The target is a site-specific integrase from Methylobacteriaceae, possibly a single domain of it.

Target sequence: MNPAHRIRLPRADNARDRRLNEGEYRRLMVALDSSSRWYMKPIVIIALETGMRRGEILSLEAKNVNLVDGIAYLPLTKSGRSRRVPLTPKAIETLEPLLNRLRLFPISAPSVRQGWLDITRRAALIDFRLHDCRHEAISRFFEMRLSVPEVALISGHRSLAMLHRYTHLRPENVARKIRSLSK

The site is mostly helical and rich in arginine. One stretch of the target supplies Gly23, Arg26, Arg27, Val30 and Ser34, and another supplies Arg122, Ala123 and the loop residues Ala124 and Ile126. The binder is a helical minibinder of 72 residues.

Starting sequence: GKKEKQLKRIKEMTEVLALIAEEVQDKFNKLVEYIRQGSPKAEAQRKEYIRMVNLYLSQKAKLMQHIKDYLQ

Here is the predicted structure of the unmutated complex.
Amino acid sequence: MNPAHRIRLPRADNARDRRLNEGEYRRLMVALDSSSRWYMKPIVIIALETGMRRGEILSLEAKNVNLVDGIAYLPLTKSGRSRRVPLTPKAIETLEPLLNRLRLFPISAPSVRQGWLDITRRAALIDFRLHDCRHEAISRFFEMRLSVPEVALISGHRSLAMLHRYTHLRPENVARKIRSLSK
Amino acid sequence: GKKEKQLKRIKEMTEVLALIAEEVQDKFNKLVEYIRQGSPKAEAQRKEYIRMVNLYLSQKAKLMQHIKDYLQ
Repeated sequence: MNPAHRIRLPRADNARDRRLNEGEYRRLMVALDSSSRWYMKPIVIIALETGMRRGEILSLEAKNVNLVDGIAYLPLTKSGRSRRVPLTPKAIETLEPLLNRLRLFPISAPSVRQGWLDITRRAALIDFRLHDCRHEAISRFFEMRLSVPEVALISGHRSLAMLHRYTHLRPENVARKIRSLSK
Repeated sequence: GKKEKQLKRIKEMTEVLALIAEEVQDKFNKLVEYIRQGSPKAEAQRKEYIRMVNLYLSQKAKLMQHIKDYLQ
């Protein structure tokens, strides 16, 4: 009897390399500022600043946000991972006015999806998905020189190998760094 | 009212179009620089410039239609 051995395929979104350039960011902010859906701008800013998934953002509760320490706690979910997410100054500014609520975003996932479709159309953003904000955030963290373990802590990735695509490690670059540090 | 909402939409579209116009100019300036340098990046930059020009024209056409509807 052969035991069943299941091979898990990579998620399709791991292959996307859709970044948000400065012009696109500015257009996105114009559309968000004009939106009647008050929750869209804060949700998008948090996604871009922290890399949180939509479901994680929608589950935020005031008791789990510590603005003094700059930490949002994401408790154990059905996916099995809890973590503490560092907050940038912009994320802190965005969350602060929402902390008078038990649940920061009492908004359904379908409502966010509808709002996103409207926002991207109005901002003239082509082929930019809300989940691409997570890729943008992770890319920005590596551009800030955070290490793979640090980014894995923030993003909640289970395997550091899943972050390899962002590191751009090449022997020639490592050799240059070694020479620089050996002076 | 309806006219106020239409006007708010037109103002937003105008601002977005102005931002796209800035992006088109930036892409053009970079394209000229790459061509002058003989850079291998010039071909990709040319495609990006053309893509942004087409986006500008598409959004301008939409704005013109909204203005036409508002004035009727």

All structures and outcomes here are computed predictions, untested by experiment. Each mutant is made from the best design so far, the incumbent, and compared with it.

## Mutant 1

Q: Glu22, in the binder's first helix, forms a salt bridge with target Arg26. If E22H is made, would you expect a stronger or weaker binder?

A: Weaker, by prediction, so the swap is dropped. His22 makes no steady target contact, probably because it lacks the negative charge that pairs with arginine.

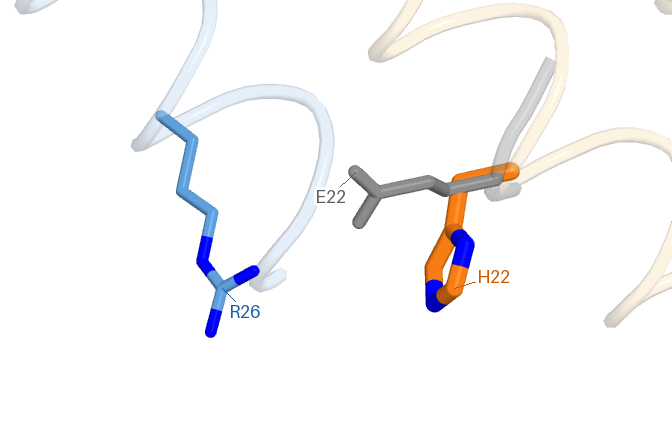
E22H beside target Arg26, with the old side chain gray, the new one orange and the target residue blue. Only one of the repeated predictions is pictured each time, with dashes for its possible hydrogen bonds; the description keeps to bonds found in a majority of the models.

## Mutant 2

Q: Binder Lys8 grazes target Ser34, while binder Arg9 rests on target Arg122, near both its positive charge and that of Arg121. Does K8R+R9Y weaken predicted binding?

A: Yes, and the pair is dropped. Arg8 has no steady contact. Tyr9 stays against target Arg122 and hydrogen-bonds to Arg121, and binder Leu55 gains target Ile126. These seemingly helpful contacts do not explain the loss.

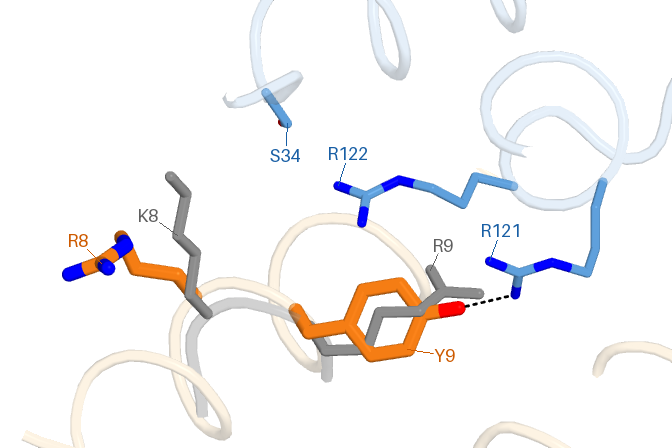
K8R+R9Y with target Ser34, Arg121 and Arg122.

## Mutant 3

Q: Binder Glu12 lies against target Ser34 and forms a salt bridge with Arg122, while binder Glu15 touches target Val30. Does E12Q+E15Y favor or disfavor predicted binding?

A: It disfavors it, and the incumbent stays. Gln12 keeps only a hydrogen bond to the backbone of target Arg122. Tyr15 touches target Val30, but binder Val16 no longer does. The lost salt bridge is a plausible cause, though either swap could contribute.

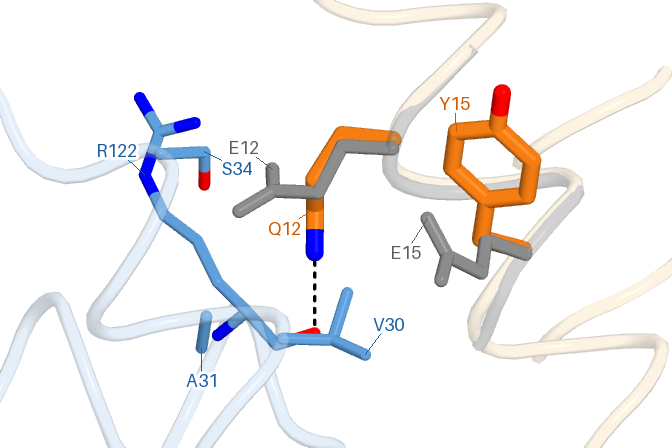
E12Q+E15Y with target Val30, Ala31, Ser34 and Arg122.

## Mutant 4

Q: Binder Glu15 and Ile20 sit against target Val30 and Arg27, respectively. With E15D+I20F, would you expect a stronger or weaker binder?

A: Far weaker, as modelled, and neither swap is kept. The binder cannot be placed reliably, so its contacts are unknown. Aspartate may be too short, or phenylalanine too bulky.

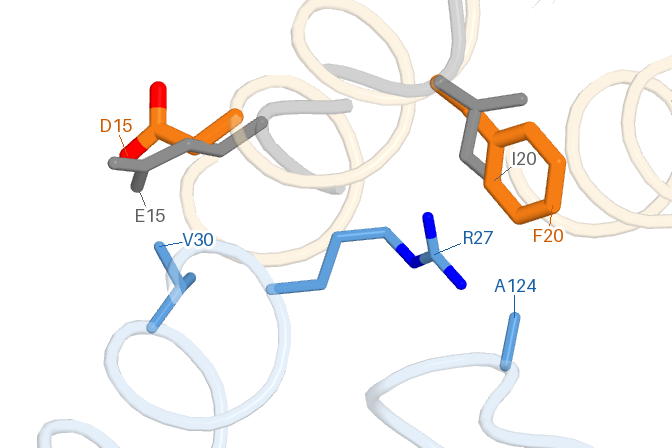
E15D+I20F with target Arg27, Val30 and Ala124.

## Mutant 5

Q: Binder Ile20 touches target Arg27, and Gln59, in the binder's second helix, touches target Ala124. Does I20L+Q59Y make this a weaker binder?

A: No, a stronger one is predicted, and it becomes the incumbent. Leu20 still meets target Arg27. Tyr59 stays on target Ala124 and adds a hydrogen bond to the Arg122 backbone, while binder Leu55 gains target Ile126. Tyrosine's reach may seat the second helix better, but the swaps share the credit.

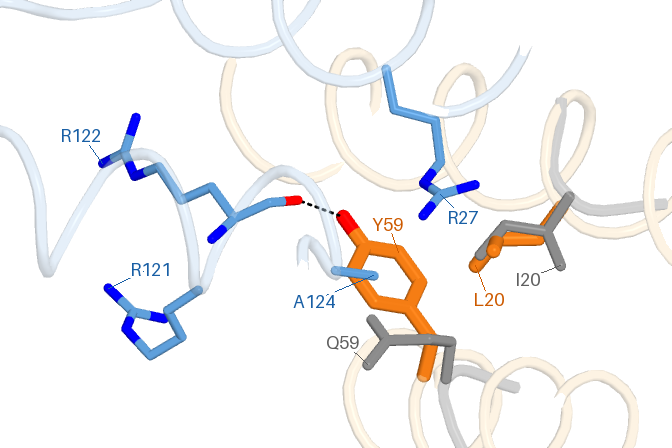
I20L+Q59Y with target Arg27, Arg121, Arg122 and Ala124.

## Mutant 6

Q: Binder Glu15 touches target Val30, while binder Glu23 lies against target Gly23 and forms a salt bridge with Arg27. Does E15P+E23K favor or disfavor predicted binding?

A: It strongly disfavors it, and the incumbent stays. No reliable binding arrangement emerges. Proline may disrupt the first helix, and lysine may repel target Arg27.

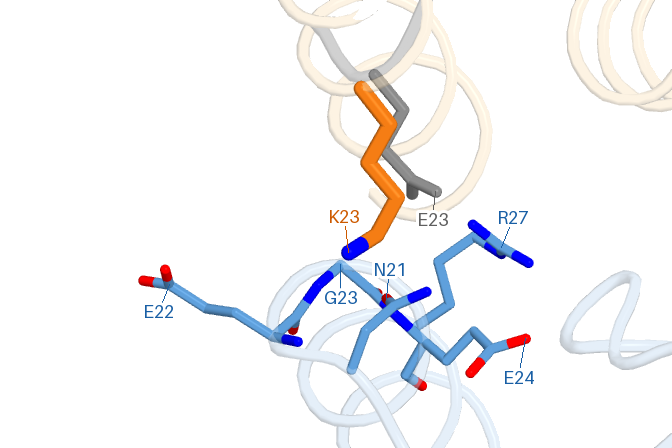
E23K overlaid on the incumbent's pose, with target Asn21, Glu22, Gly23, Glu24 and Arg27.

## Mutant 7

Q: Binder Glu15 again starts on target Val30, and binder Glu23 on target Gly23 and Arg27. If E15Y+E23I is made, would you expect a stronger or weaker binder?

A: Far weaker, by prediction, so the pair is dropped. The binder's placement is uncertain. Mutant 3 still docks with Tyr15, so suspicion falls on the loss of binder Glu23.

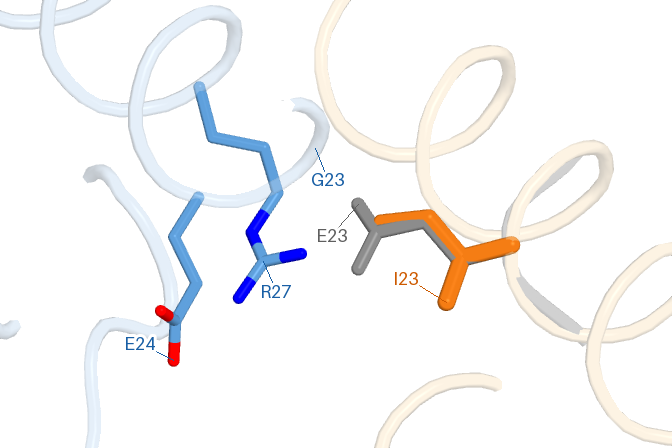
E23I overlaid on the incumbent's pose, with target Gly23, Glu24 and Arg27.

## Mutant 8

Q: Binder Arg9 leans on target Arg122, and binder Glu23 pairs with target Arg27 beside Gly23. Does R9T+E23Y weaken predicted binding?

A: Yes, greatly, and the incumbent stays. No dependable complex emerges. Tyrosine cannot form the salt bridge and may crowd target Gly23, though the shorter Thr9 could also cost packing.

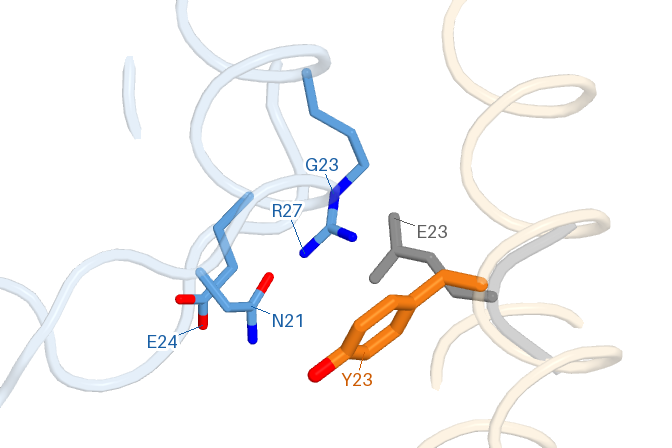
E23Y overlaid on the incumbent's pose, with target Asn21, Gly23, Glu24 and Arg27.

## Mutant 9

Q: In the incumbent, binder Val16 nestles among target Arg27, Val30 and Ala123, while binder Tyr56 has no steady target contact. Does V16I+Y56F favor or disfavor predicted binding?

A: It favors it, and both swaps are carried forward. Ile16 meets the same residues, Phe56 stays out of contact, and binder Arg9 no longer sits close to target Arg121. Isoleucine's extra carbon may fill the space better, but neither swap is tested alone.

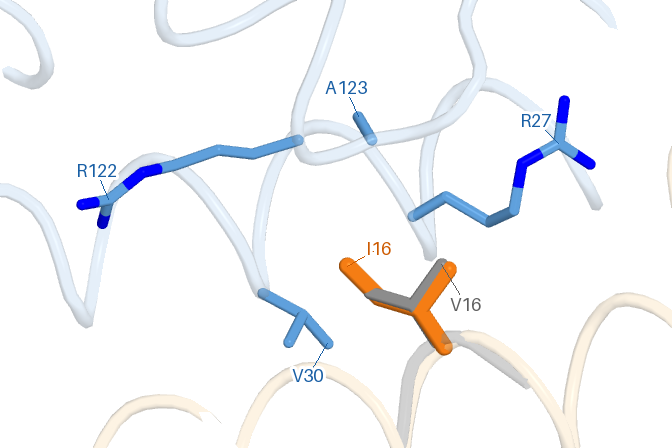
V16I with target Arg27, Val30, Arg122 and Ala123.

## Mutant 10

Q: Binder Ile16 contacts target Arg27, Val30 and Ala123, and binder Glu23 bridges to that same arginine. With I16L+E23K, would you expect a stronger or weaker binder?

A: Far weaker, as computed, and neither swap is kept. The binder has no well-defined placement. Charge reversal beside target Arg27 is the likely cause, although leucine's different branching may contribute.

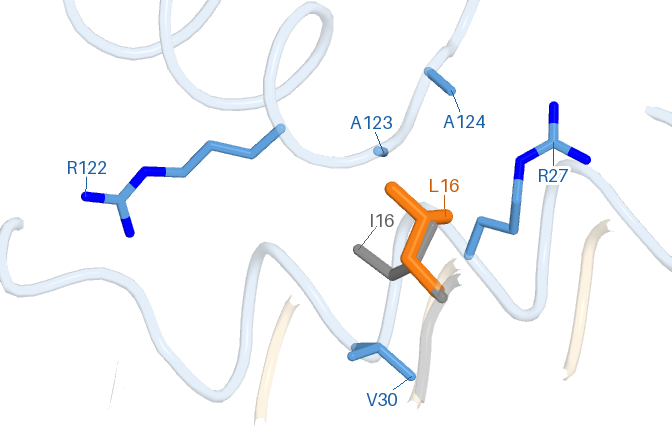
I16L overlaid on the incumbent's pose, with target Arg27, Val30, Arg122, Ala123 and Ala124.

## Mutant 11

Q: Phe28, in the binder's first helix, makes no lasting target contact. Does F28W make this a weaker binder?

A: No, predicted binding is about the same, and the incumbent stays. Trp28 also lies outside the interface, which probably explains why the larger ring matters little.

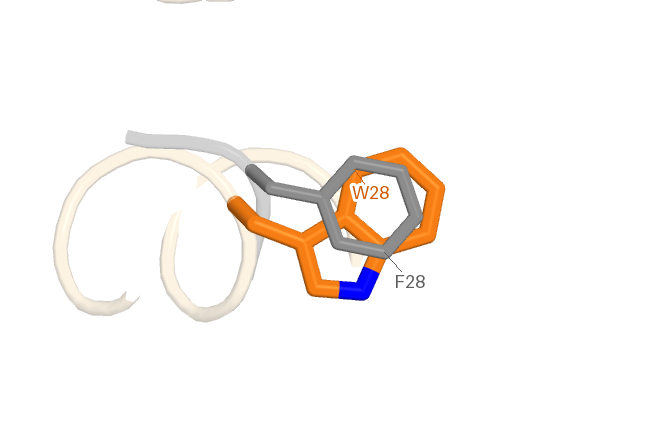
F28W, with no target residue near enough to draw.

## Mutant 12

Q: His66, in the binder's second helix, has no steady partner on the target. Does H66N favor or disfavor predicted binding?

A: Neither, it seems, and the swap is not kept. Asn66 also finds no partner, so the interface presumably changes little.

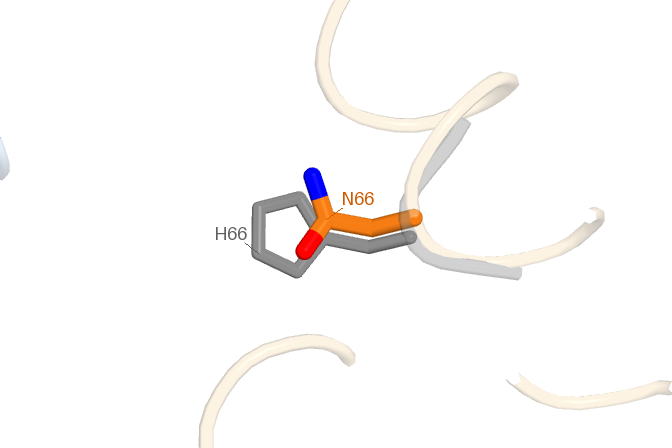
H66N, with no target residue within drawing range.

## Mutant 13

Q: Binder Lys8 now has no steady target contact, and binder Glu15 touches target Val30. If K8Q+E15R is made, would you expect a stronger or weaker binder?

A: Weaker, by prediction, and the incumbent stays. Gln8 makes no steady contact, Arg15 keeps target Val30, and binder Glu12 gains a hydrogen bond to target Ser34. The contacts do not explain the decline, though another arginine may be unwelcome near this positive surface.

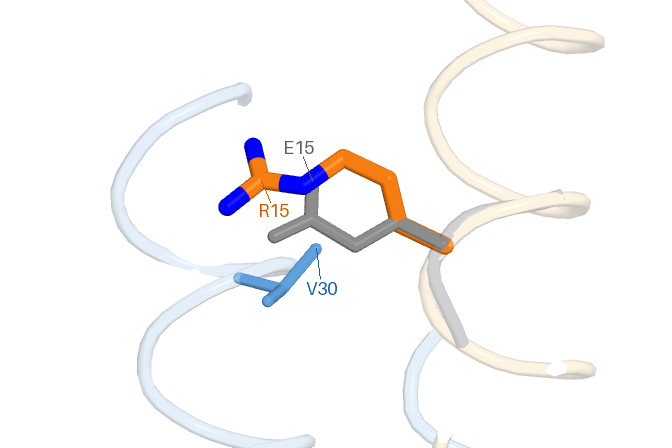
E15R with target Val30.

## Mutant 14

Q: Binder Glu23 still lies against target Gly23 and pairs with Arg27. Does E23I alone weaken predicted binding?

A: Yes, greatly, and it is dropped. This swap is enough to leave the binder without a reliable placement. The likely cause is the lost salt bridge, which fits the lysine and tyrosine mutants too.

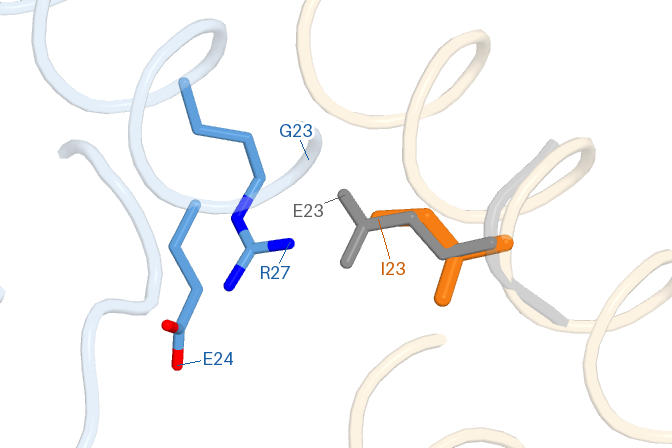
E23I overlaid on the incumbent's pose, beside target Gly23, Glu24 and Arg27.

## Mutant 15

Q: Tyr49, in the binder's second helix, makes no steady target contact. Does Y49F favor or disfavor predicted binding?

A: It favors it, and the mutant becomes the incumbent. Phe49 also stays off the target, so contacts do not explain the gain. Removing the hydroxyl might improve the binder's own packing.

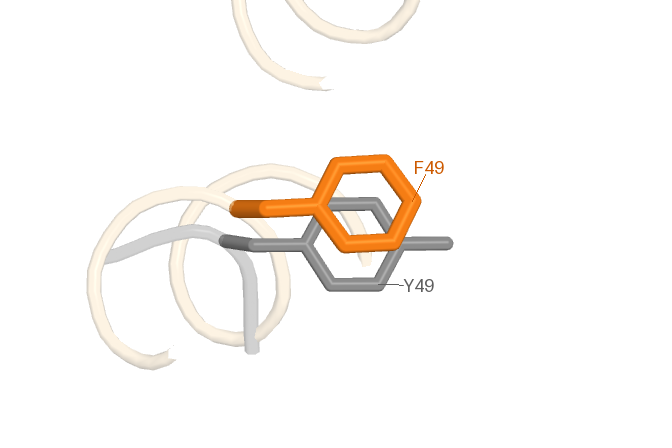
Y49F, with no target residue close enough to show.

## What this target wants

The best design carries V16I+I20L+Y49F+Y56F+Q59Y. It is predicted to bind far better than the start, with a confidently modelled interface.

Final sequence: GKKEKQLKRIKEMTEILALLAEEVQDKFNKLVEYIRQGSPKAEAQRKEFIRMVNLFLSYKAKLMQHIKDYLQ

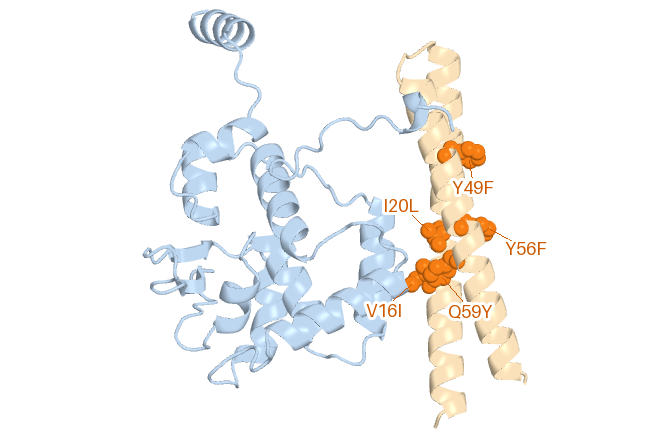
The final complex, with the target pale blue, the binder pale orange and side chains that differ from the start as orange spheres.

The predictions favor glutamates facing the target's arginines: binder Glu12 with Arg122, Glu22 with Arg26 and, above all, Glu23 with Arg27. Between them, they favor aliphatic side chains, with binder Ile16, Leu19 and Leu20 covering target Arg26, Arg27, Val30 and Ala123. On the second helix, binder Leu55 and Tyr59 cover the target loop at Ala124 and Ile126, and the tyrosine also hydrogen-bonds to the backbone of target Arg122. Away from the interface, phenylalanine is favored at binder position 49.

The predictions argue against replacing any of those salt-bridging glutamates. Mutants that change binder Lys8, Arg9 or Glu15, or put phenylalanine at position 20, also fare worse, but those warnings are less certain because each rests on paired swaps.